Designing a minibinder against a MarR family regulator from Ezakiella

This site asks a binder to cover aromatic and aliphatic side chains that lie among lysines and arginines, shielding the greasy patches from water while leaving the charges solvated or paired. The surface is mostly helical and belongs to a MarR family winged helix-turn-helix transcriptional regulator from Ezakiella. All structures and effects described here are predictions from a structural model, plausible but untested by experiment.

Target sequence: MNDKKFNDDIVEIEEYIRYLDWKIRLKGRTILADEDITPLQFYALQMIKYQNGKATPKYLTNLLKIAPSTVSDMIRKMEETGYIKKEVTEYDKRSFYIDVTDKGNRVIDDVIEERHKFLQKCLADESDQEIEKIREGLKHLYEVLKKQ

Starting binder, 75 residues: MTYREIVLGSGVPVPPDQLDLLDEFAREAAAENDSGDPFELARQVIIRYPESRGFSPEQARELADEAVEIVKAFQ

Backbone model:
């Protein structure tokens, strides 16, 4: 027991958070089969959103490490299917920023909703009291970490 | 479709500053068994990456199988 750097509770809490985060994220992606967006395009869509309207083709080329022509084709397709929009800069008409459309935001929200559906299915046989215990334990940890 | 495109598309949470590490894992996996299949290469990368982050071999294999199958559904 005392030979360990950390007690079992700390080790297990970190492991559970890490594994559950991965598992839930993977499940949310299953709904993309119903959209006209590929999984790679969805990854790019999320990264574009995190740039808050300042994503560029160069940003995506560096991020994805794929040919600039492939990035250009991807941007064209995603604009054609309505997930992103281009915003031209004043100083160089061949330069543009890329931002997410309402449709793009909706598919991001649909992935998150699928995570909720997955949790709901997994917890379907749990009582309200059992679900409350899980929620309260997670909330307590959240409040402790939020103070940092 | 490259192994990197498969890994990134699957939703595996790899921070951008660790993407070069995935290339190293891919080189290691290819050196051990070059099947020529980018999905198998991606599986091997997704096994190695979570193992390097402290997941058990069983957890890593489970997550890798699920991640690859998600992207395959779009073939």
């Amino acid at each position: 027991m005392n030979d360990k750097k950390f007690n079992d509770d700390i080790v297990e809490i970190e492991e559970y958070i890490r594994y559950l985060d991965w598992k839930i994220r993977l499940k949310g992606r299953t709904i993309l089969a119903d959209e006209d967006i590929t999984p790679l395009q969805f990854y790019a869509l999320q990264m574009i959103k995190y740039q808050n309207g300042k994503a560029t083709p160069k940003y995506l080329t560096n991020l994805l490490k794929i040919a600039p022509s492939t990035v250009s084709d991807m941007i064209r397709k995603m604009e054609e299917t309505g997930y992103i929009k281009k915003e031209v800069t004043e100083y160089d008409k061949r330069s543009f920023y890329i931002d997410v459309t309402d449709k793009g935001n909706r598919v991001i929200d649909d992935v998150i909703e699928e995570r909720h559906k997955f949790l709901q299915k997994c917890l379907a046989d749990e009582s309200d009291q059992e679900i409350e215990k899980i929620r309260e334990g997670l909330k307590h940890l959240y409040e402790v970490l939020k103070k940092q | 479709m490259t192994y990197r495109e498969i890994v990134l598309g699957s939703g595996v949470p790899v921070p951008p500053d660790q993407l070069d590490l995935l290339d190293e894992f891919a080189r290691e996996a290819a050196a051990e068994n070059d099947s020529g299949d980018p999905f198998e290469l991606a599986r091997q990368v997704i096994i190695r990456y979570p193992e390097s982050r402290g997941f058990s071999p069983e957890q890593a294999r489970e997550l890798a199988d699920e991640a690859v199958e998600i992207v395959k559904a779009f073939q």

The binder's first helix lies against the target's Leu40 and Tyr43, and its second offers aspartates to the target's Lys65. Its third helix and nearby loops gather around the target's Trp22, while its fourth runs from the target's Tyr19 to Pro39. Each round modifies the reference, meaning the best design so far, and is judged against it. Substituted positions are always the binder's.

Round 1 changes leucine 19 to alanine in the second helix, where the leucine only grazes the target's Leu63. The predicted effect is neutral, and the reference stays. Alanine makes no lasting contact, and although contacts shift around the target's Arg18 and Trp22, the leucine appears to contribute little.

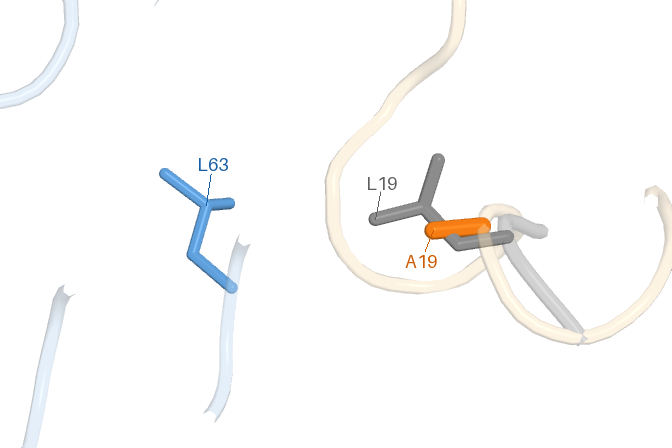
Leucine 19 to alanine near the target's Leu63, with the old side chain gray, the new one orange and target residues blue. Each close-up shows one of several predicted models, with close polar atoms joined by dashes; the text follows the consensus of the predictions, so the two can differ.

Round 2 combines arginine 4 to isoleucine with glycine 9 to alanine, both in the first helix. The arginine rests against the target's Lys65 despite their like charges, and the glycine backbone hydrogen-bonds to the target's Arg29. The pair underperforms in silico and is dropped. The model finds no reliable binding arrangement, so neither substitution can be assessed separately.

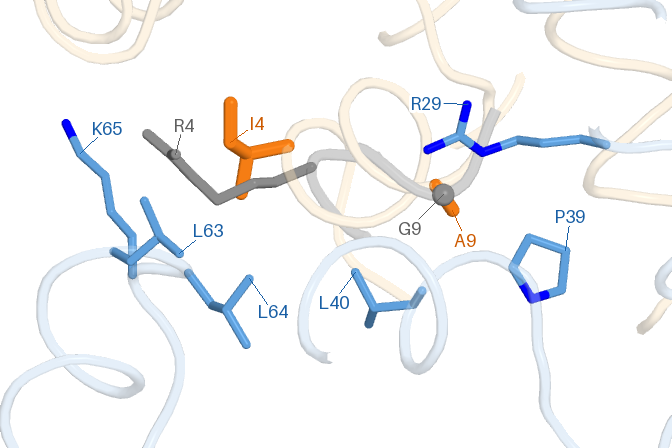
Arginine 4 to isoleucine and glycine 9 to alanine, with the target's Arg29, Pro39, Leu40 and Lys65.

Round 3 pairs arginine 4 to aspartate with glycine 9 to alanine, putting a negative charge at the position facing the target's Lys65. The predicted effect is negative, and the variant is set aside. Its placement is again uncertain. Exchanging repulsion for possible attraction is not enough here, perhaps because the arginine's packing matters or because the alanine shared by both rounds is costly.

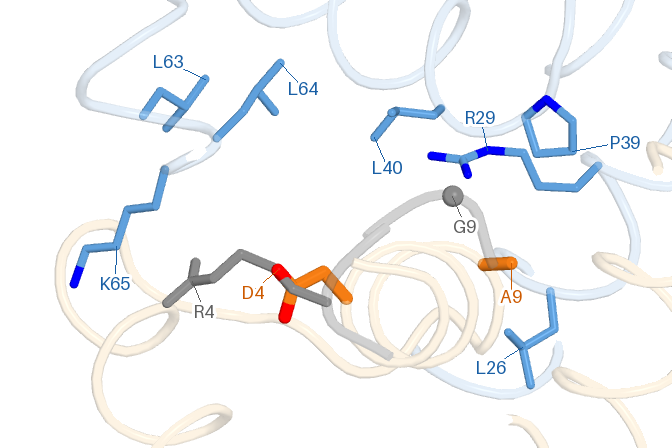
Arginine 4 to aspartate and glycine 9 to alanine, laid onto the earlier pose beside the target's Arg29, Leu40 and Lys65.

Round 4 changes leucine 63 to phenylalanine in the fourth helix, where the leucine sits against the target's Tyr19 and Trp22. Predicted binding is about the same, so leucine stays. The ring keeps both partners and also reaches the target's Leu26, suggesting room for a larger hydrophobic group but little reward for it.

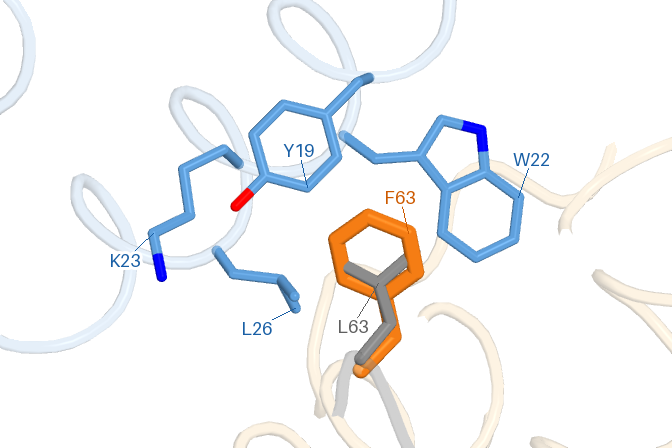
Leucine 63 to phenylalanine among the target's Tyr19, Trp22, Lys23 and Leu26.

Round 5 changes proline 50 to alanine, at a third-helix position touching the target's Trp22. This variant outperforms in silico and becomes the reference. Alanine still meets the tryptophan, the binder's Glu62 now leans on the target's Tyr19, and the hydrogen bond from binder Gly9 disappears. Alanine restores the backbone amide hydrogen that proline lacks, so a more regular helix may explain the gain.

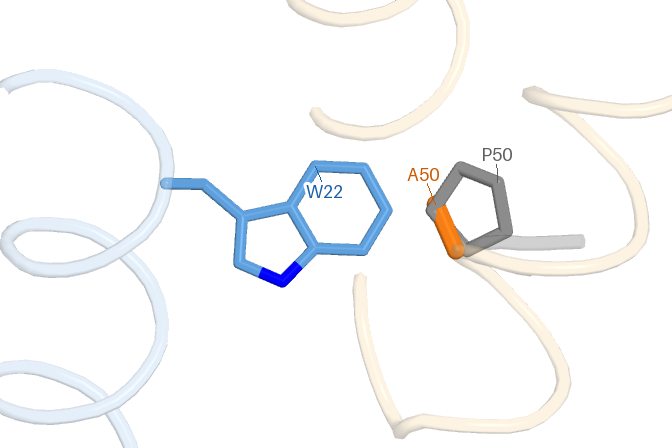
Proline 50 to alanine beside the target's Trp22.

Round 6 makes two substitutions in that helix, isoleucine 46 to proline and alanine 50 to leucine. The isoleucine brushes the target's Trp22, and the alanine lies against it. The combination is predicted to weaken binding and is not kept. Leu50 retains the contact, but Pro46 has none, the binder's Pro13 leaves the tryptophan, and first-helix contacts rearrange. Helix distortion by proline and crowding by leucine are both plausible.

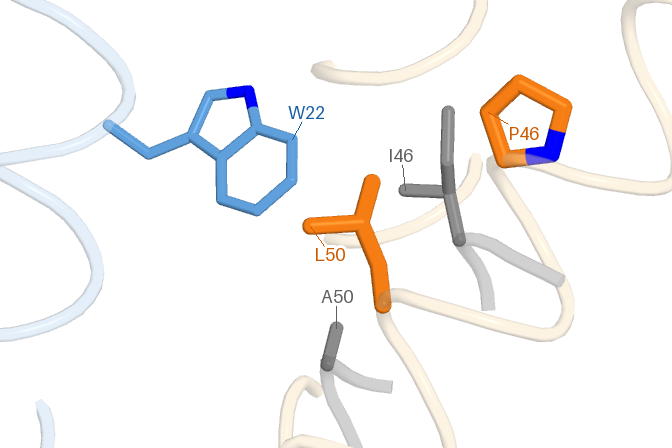
Isoleucine 46 to proline and alanine 50 to leucine around the target's Trp22.

Round 7 takes glutamate 5 to leucine and serine 10 to glutamate. Glu5 contacts the target's Leu40, while Ser10 is just within reach of its Leu26 and Arg29. The predicted effect is strongly negative, and the reference stands. Leucine beside leucine and glutamate near arginine look complementary, but no dependable complex emerges to show what goes awry.

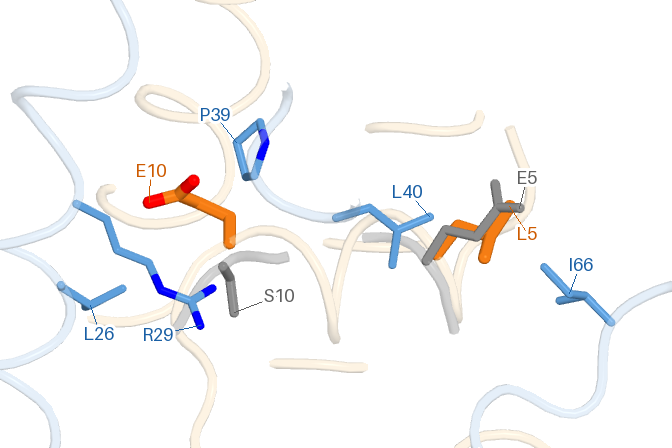
Glutamate 5 to leucine and serine 10 to glutamate, with the target's Leu26, Arg29 and Leu40.

Round 8 changes arginine 53 to glutamine in the third helix, where the backbone hydrogen-bonds to the target's Arg18. The variant performs on a par with the reference in silico and is not adopted. The bond survives, as expected of an interaction made by the main chain.

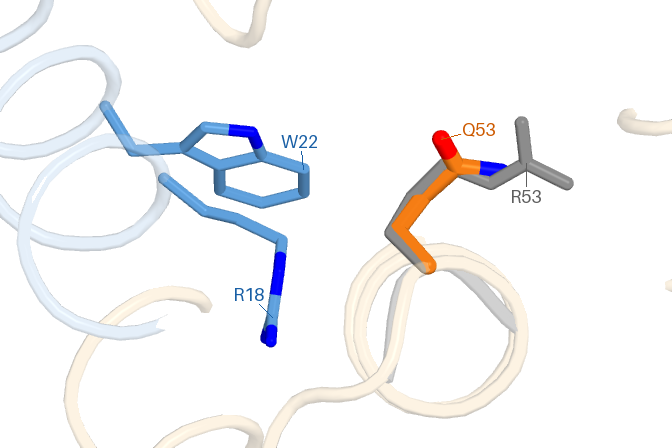
Arginine 53 to glutamine near the target's Arg18 and Trp22.

Round 9 combines leucine 8 to lysine with phenylalanine 55 to methionine. Leu8 lies on the target's Tyr43, and Phe55 reaches from a loop to its Arg18, Tyr19 and Trp22. The pair underperforms by a wide margin in silico and is discarded. No trustworthy pose remains. A charge at one hydrophobic contact and the loss of a ring at another could each be responsible.

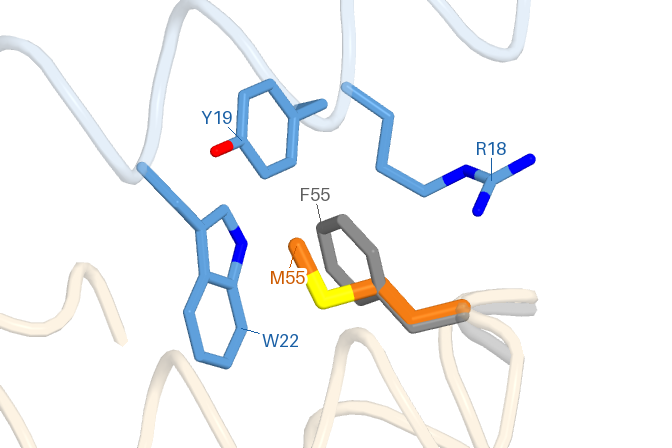
Phenylalanine 55 to methionine, laid onto the earlier pose beside the target's Arg18, Tyr19 and Trp22.

Round 10 changes leucine 8 to tyrosine and alanine 50 to methionine, enlarging the residues that meet the target's Tyr43 and Trp22, respectively. Together they are predicted to weaken binding greatly, and neither is kept. The model cannot place this binder with any certainty. Either contact may lack space for the added bulk.

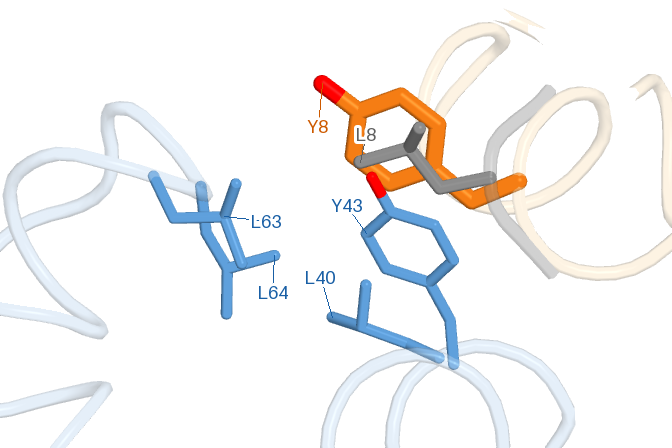
Leucine 8 to tyrosine among the target's Leu40, Tyr43, Leu63 and Leu64.

Round 11 changes serine 10 to threonine, at the fringe of the target's Leu26 and Arg29. There is no appreciable predicted effect, and serine remains. Threonine is just as peripheral, and the return of the bond between binder Gly9 and target Arg29 brings no evident benefit.

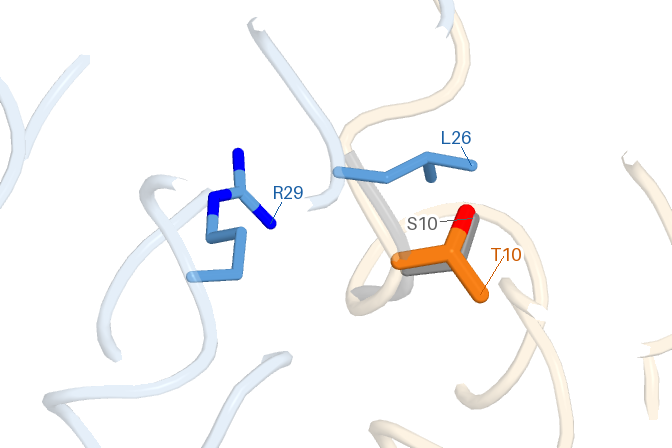
Serine 10 to threonine near the target's Leu26 and Arg29.

Round 12 joins glycine 9 to alanine with alanine 50 to leucine. In this reference the glycine skims the target's Arg29, Pro39 and Leu40, and the alanine contacts its Trp22. The variant underperforms in silico and is left behind. Ala9 settles against Pro39 and Leu40 and bonds to Arg29 through its backbone, and Leu50 keeps the tryptophan, but the binder's Arg53 loses its bond to the target's Arg18. Added bulk at either position may nudge the binder out of register.

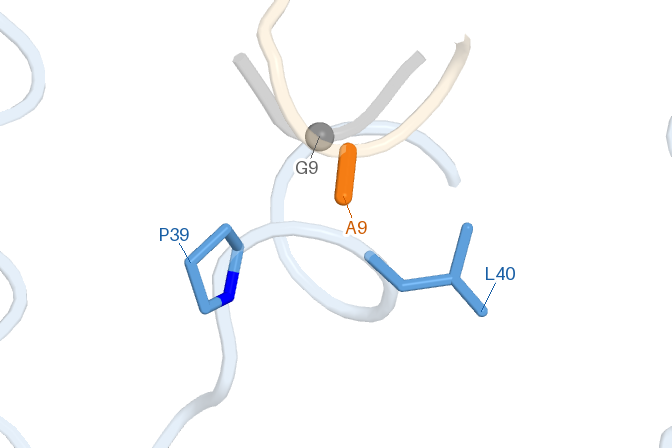
Glycine 9 to alanine against the target's Pro39 and Leu40.

Round 13 changes glutamine 18 to aspartate and phenylalanine 74 to alanine. The glutamine, in the second helix, has no regular partner on the target, whereas the phenylalanine, ending the fourth, covers the target's Leu32, Ala33 and Pro39. The predicted effect is positive, and both enter the reference. Asp18 stays clear of the target, and Ala74 keeps only Pro39. The binder's Ile70 and Gly9 now engage the target's Arg29. Removing the ring may let the helix sit closer, though the aspartate could also contribute.

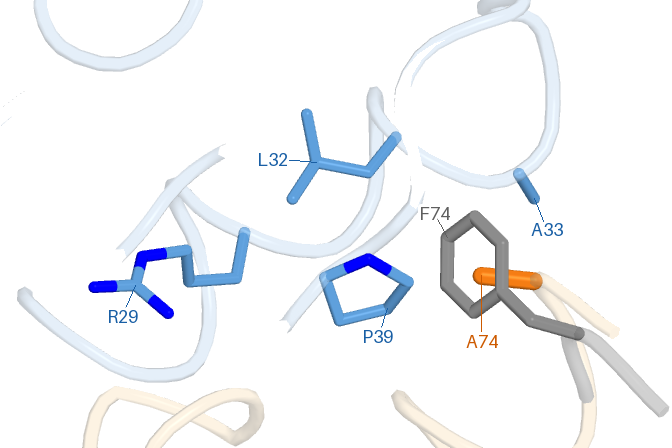
Phenylalanine 74 to alanine beside the target's Arg29, Leu32, Ala33 and Pro39.

Round 14 pairs glycine 11 to aspartate with glutamate 62 to leucine. The loop glycine lightly touches the target's Arg25, Leu26 and Arg29, while the glutamate hydrogen-bonds to its Tyr19 and forms a salt bridge with its Lys23. Predicted binding weakens sharply, and the reference is unchanged. The complex is too uncertain to inspect, but leucine cannot make either polar interaction, and the loop may need glycine's flexibility.

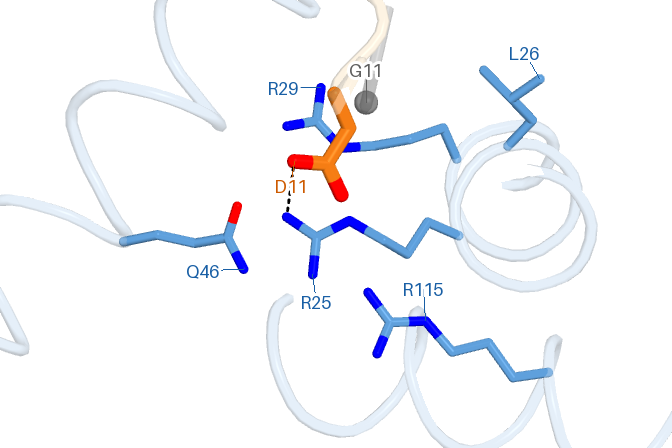
Glycine 11 to aspartate near the target's Arg25, Leu26 and Arg29.

Round 15 changes asparagine 33 to aspartate, in a loop with no sustained target contact. The predicted effect is negligible, so asparagine is retained. The aspartate also finds no partner, which probably explains the indifference.

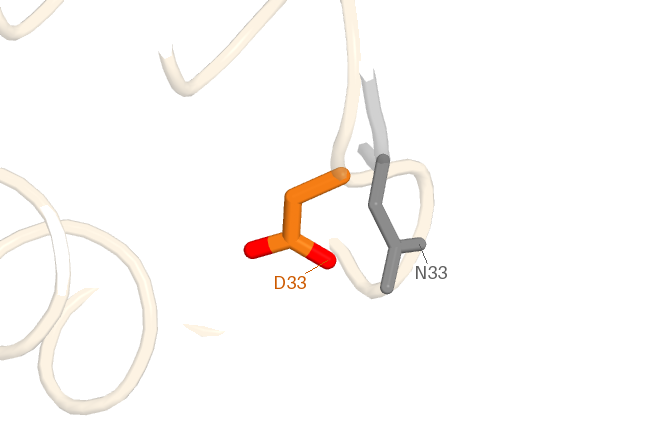
Asparagine 33 to aspartate, with no target residue close enough to draw.

Round 16 changes aspartate 17 to glutamate and phenylalanine 25 to tyrosine, two second-helix residues without persistent target contacts. The pair is predicted to strengthen binding and is carried forward. Neither new residue engages the target, and the Gly9 hydrogen bond lapses again, so the contacts do not explain the result. An effect on the binder's own fold is possible, since glutamate favors helices more than aspartate does.

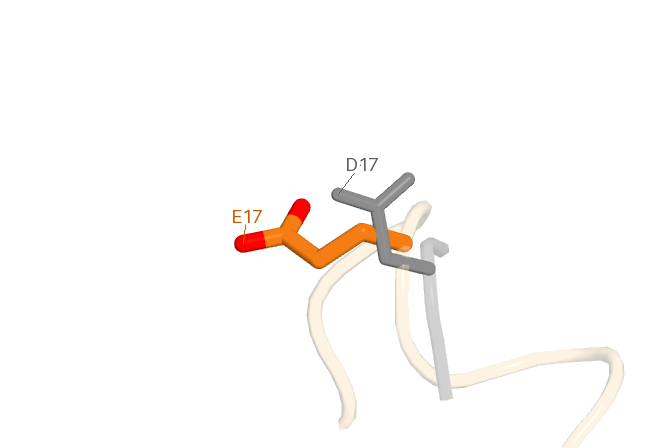
Aspartate 17 to glutamate, with no target residue near enough to show.

Round 17 changes phenylalanine 55 to glutamine, replacing the ring that meets the target's Arg18, Tyr19 and Trp22. The substitution underperforms severely in silico and is not retained. Glutamine rests on Arg18 and hydrogen-bonds to its backbone, but gives up both aromatic partners. New contacts from neighboring binder residues do not compensate. The ring probably supplies hydrophobic and aromatic packing that an amide cannot, which would also fit round 9.

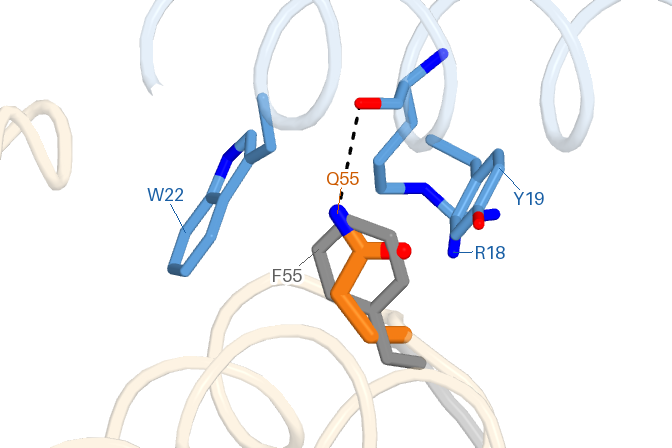
Phenylalanine 55 to glutamine beside the target's Arg18, Tyr19 and Trp22.

The best design overall comes from round 16 and carries Glu17, Asp18, Tyr25, Ala50 and Ala74. It far outperforms the starting binder in silico, and its interface is modelled with confidence.

Final sequence: MTYREIVLGSGVPVPPEDLDLLDEYAREAAAENDSGDPFELARQVIIRYAESRGFSPEQARELADEAVEIVKAAQ

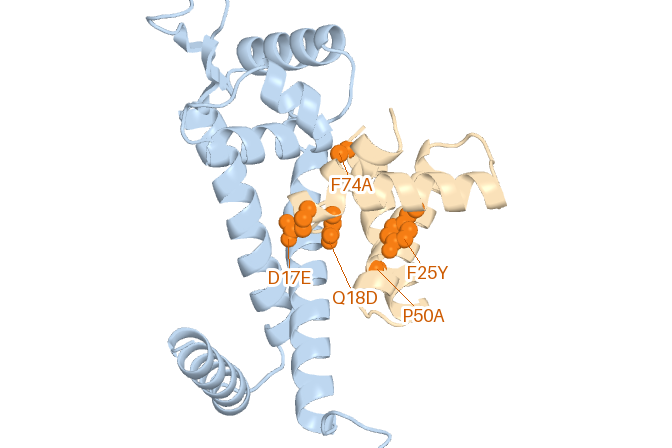
The final complex, with the target pale blue, the binder pale orange and side chains that differ from the start as orange spheres.

The predictions favor a binder that surrounds the target's Trp22 with hydrophobic side chains, here Val12, Pro13, Tyr49, Ala50, Phe55 and Leu63. The clearest preference is for phenylalanine over glutamine at binder position 55. Position 50 does best with alanine, while 63 accepts leucine or phenylalanine. Further along, the binder's Ala67, Ile70, Val71 and Ala74 cover the stretch from the target's Leu26 to Pro39, where a large ring at 74 appears unnecessary. Acidic side chains meet the lysines, with binder Asp20 and Asp23 at target Lys65, and binder Glu62 and Glu66 at target Lys23.

The predictions also favor keeping the binder's Arg4, Glu5, Leu8, Gly9, Gly11 and Glu62, and avoiding proline at 46 or bulk at 50, although this evidence comes entirely from paired substitutions. They give little reason to pursue extra contacts or the Gly9 hydrogen bond for their own sake, and they suggest that helical positions away from the interface deserve attention too.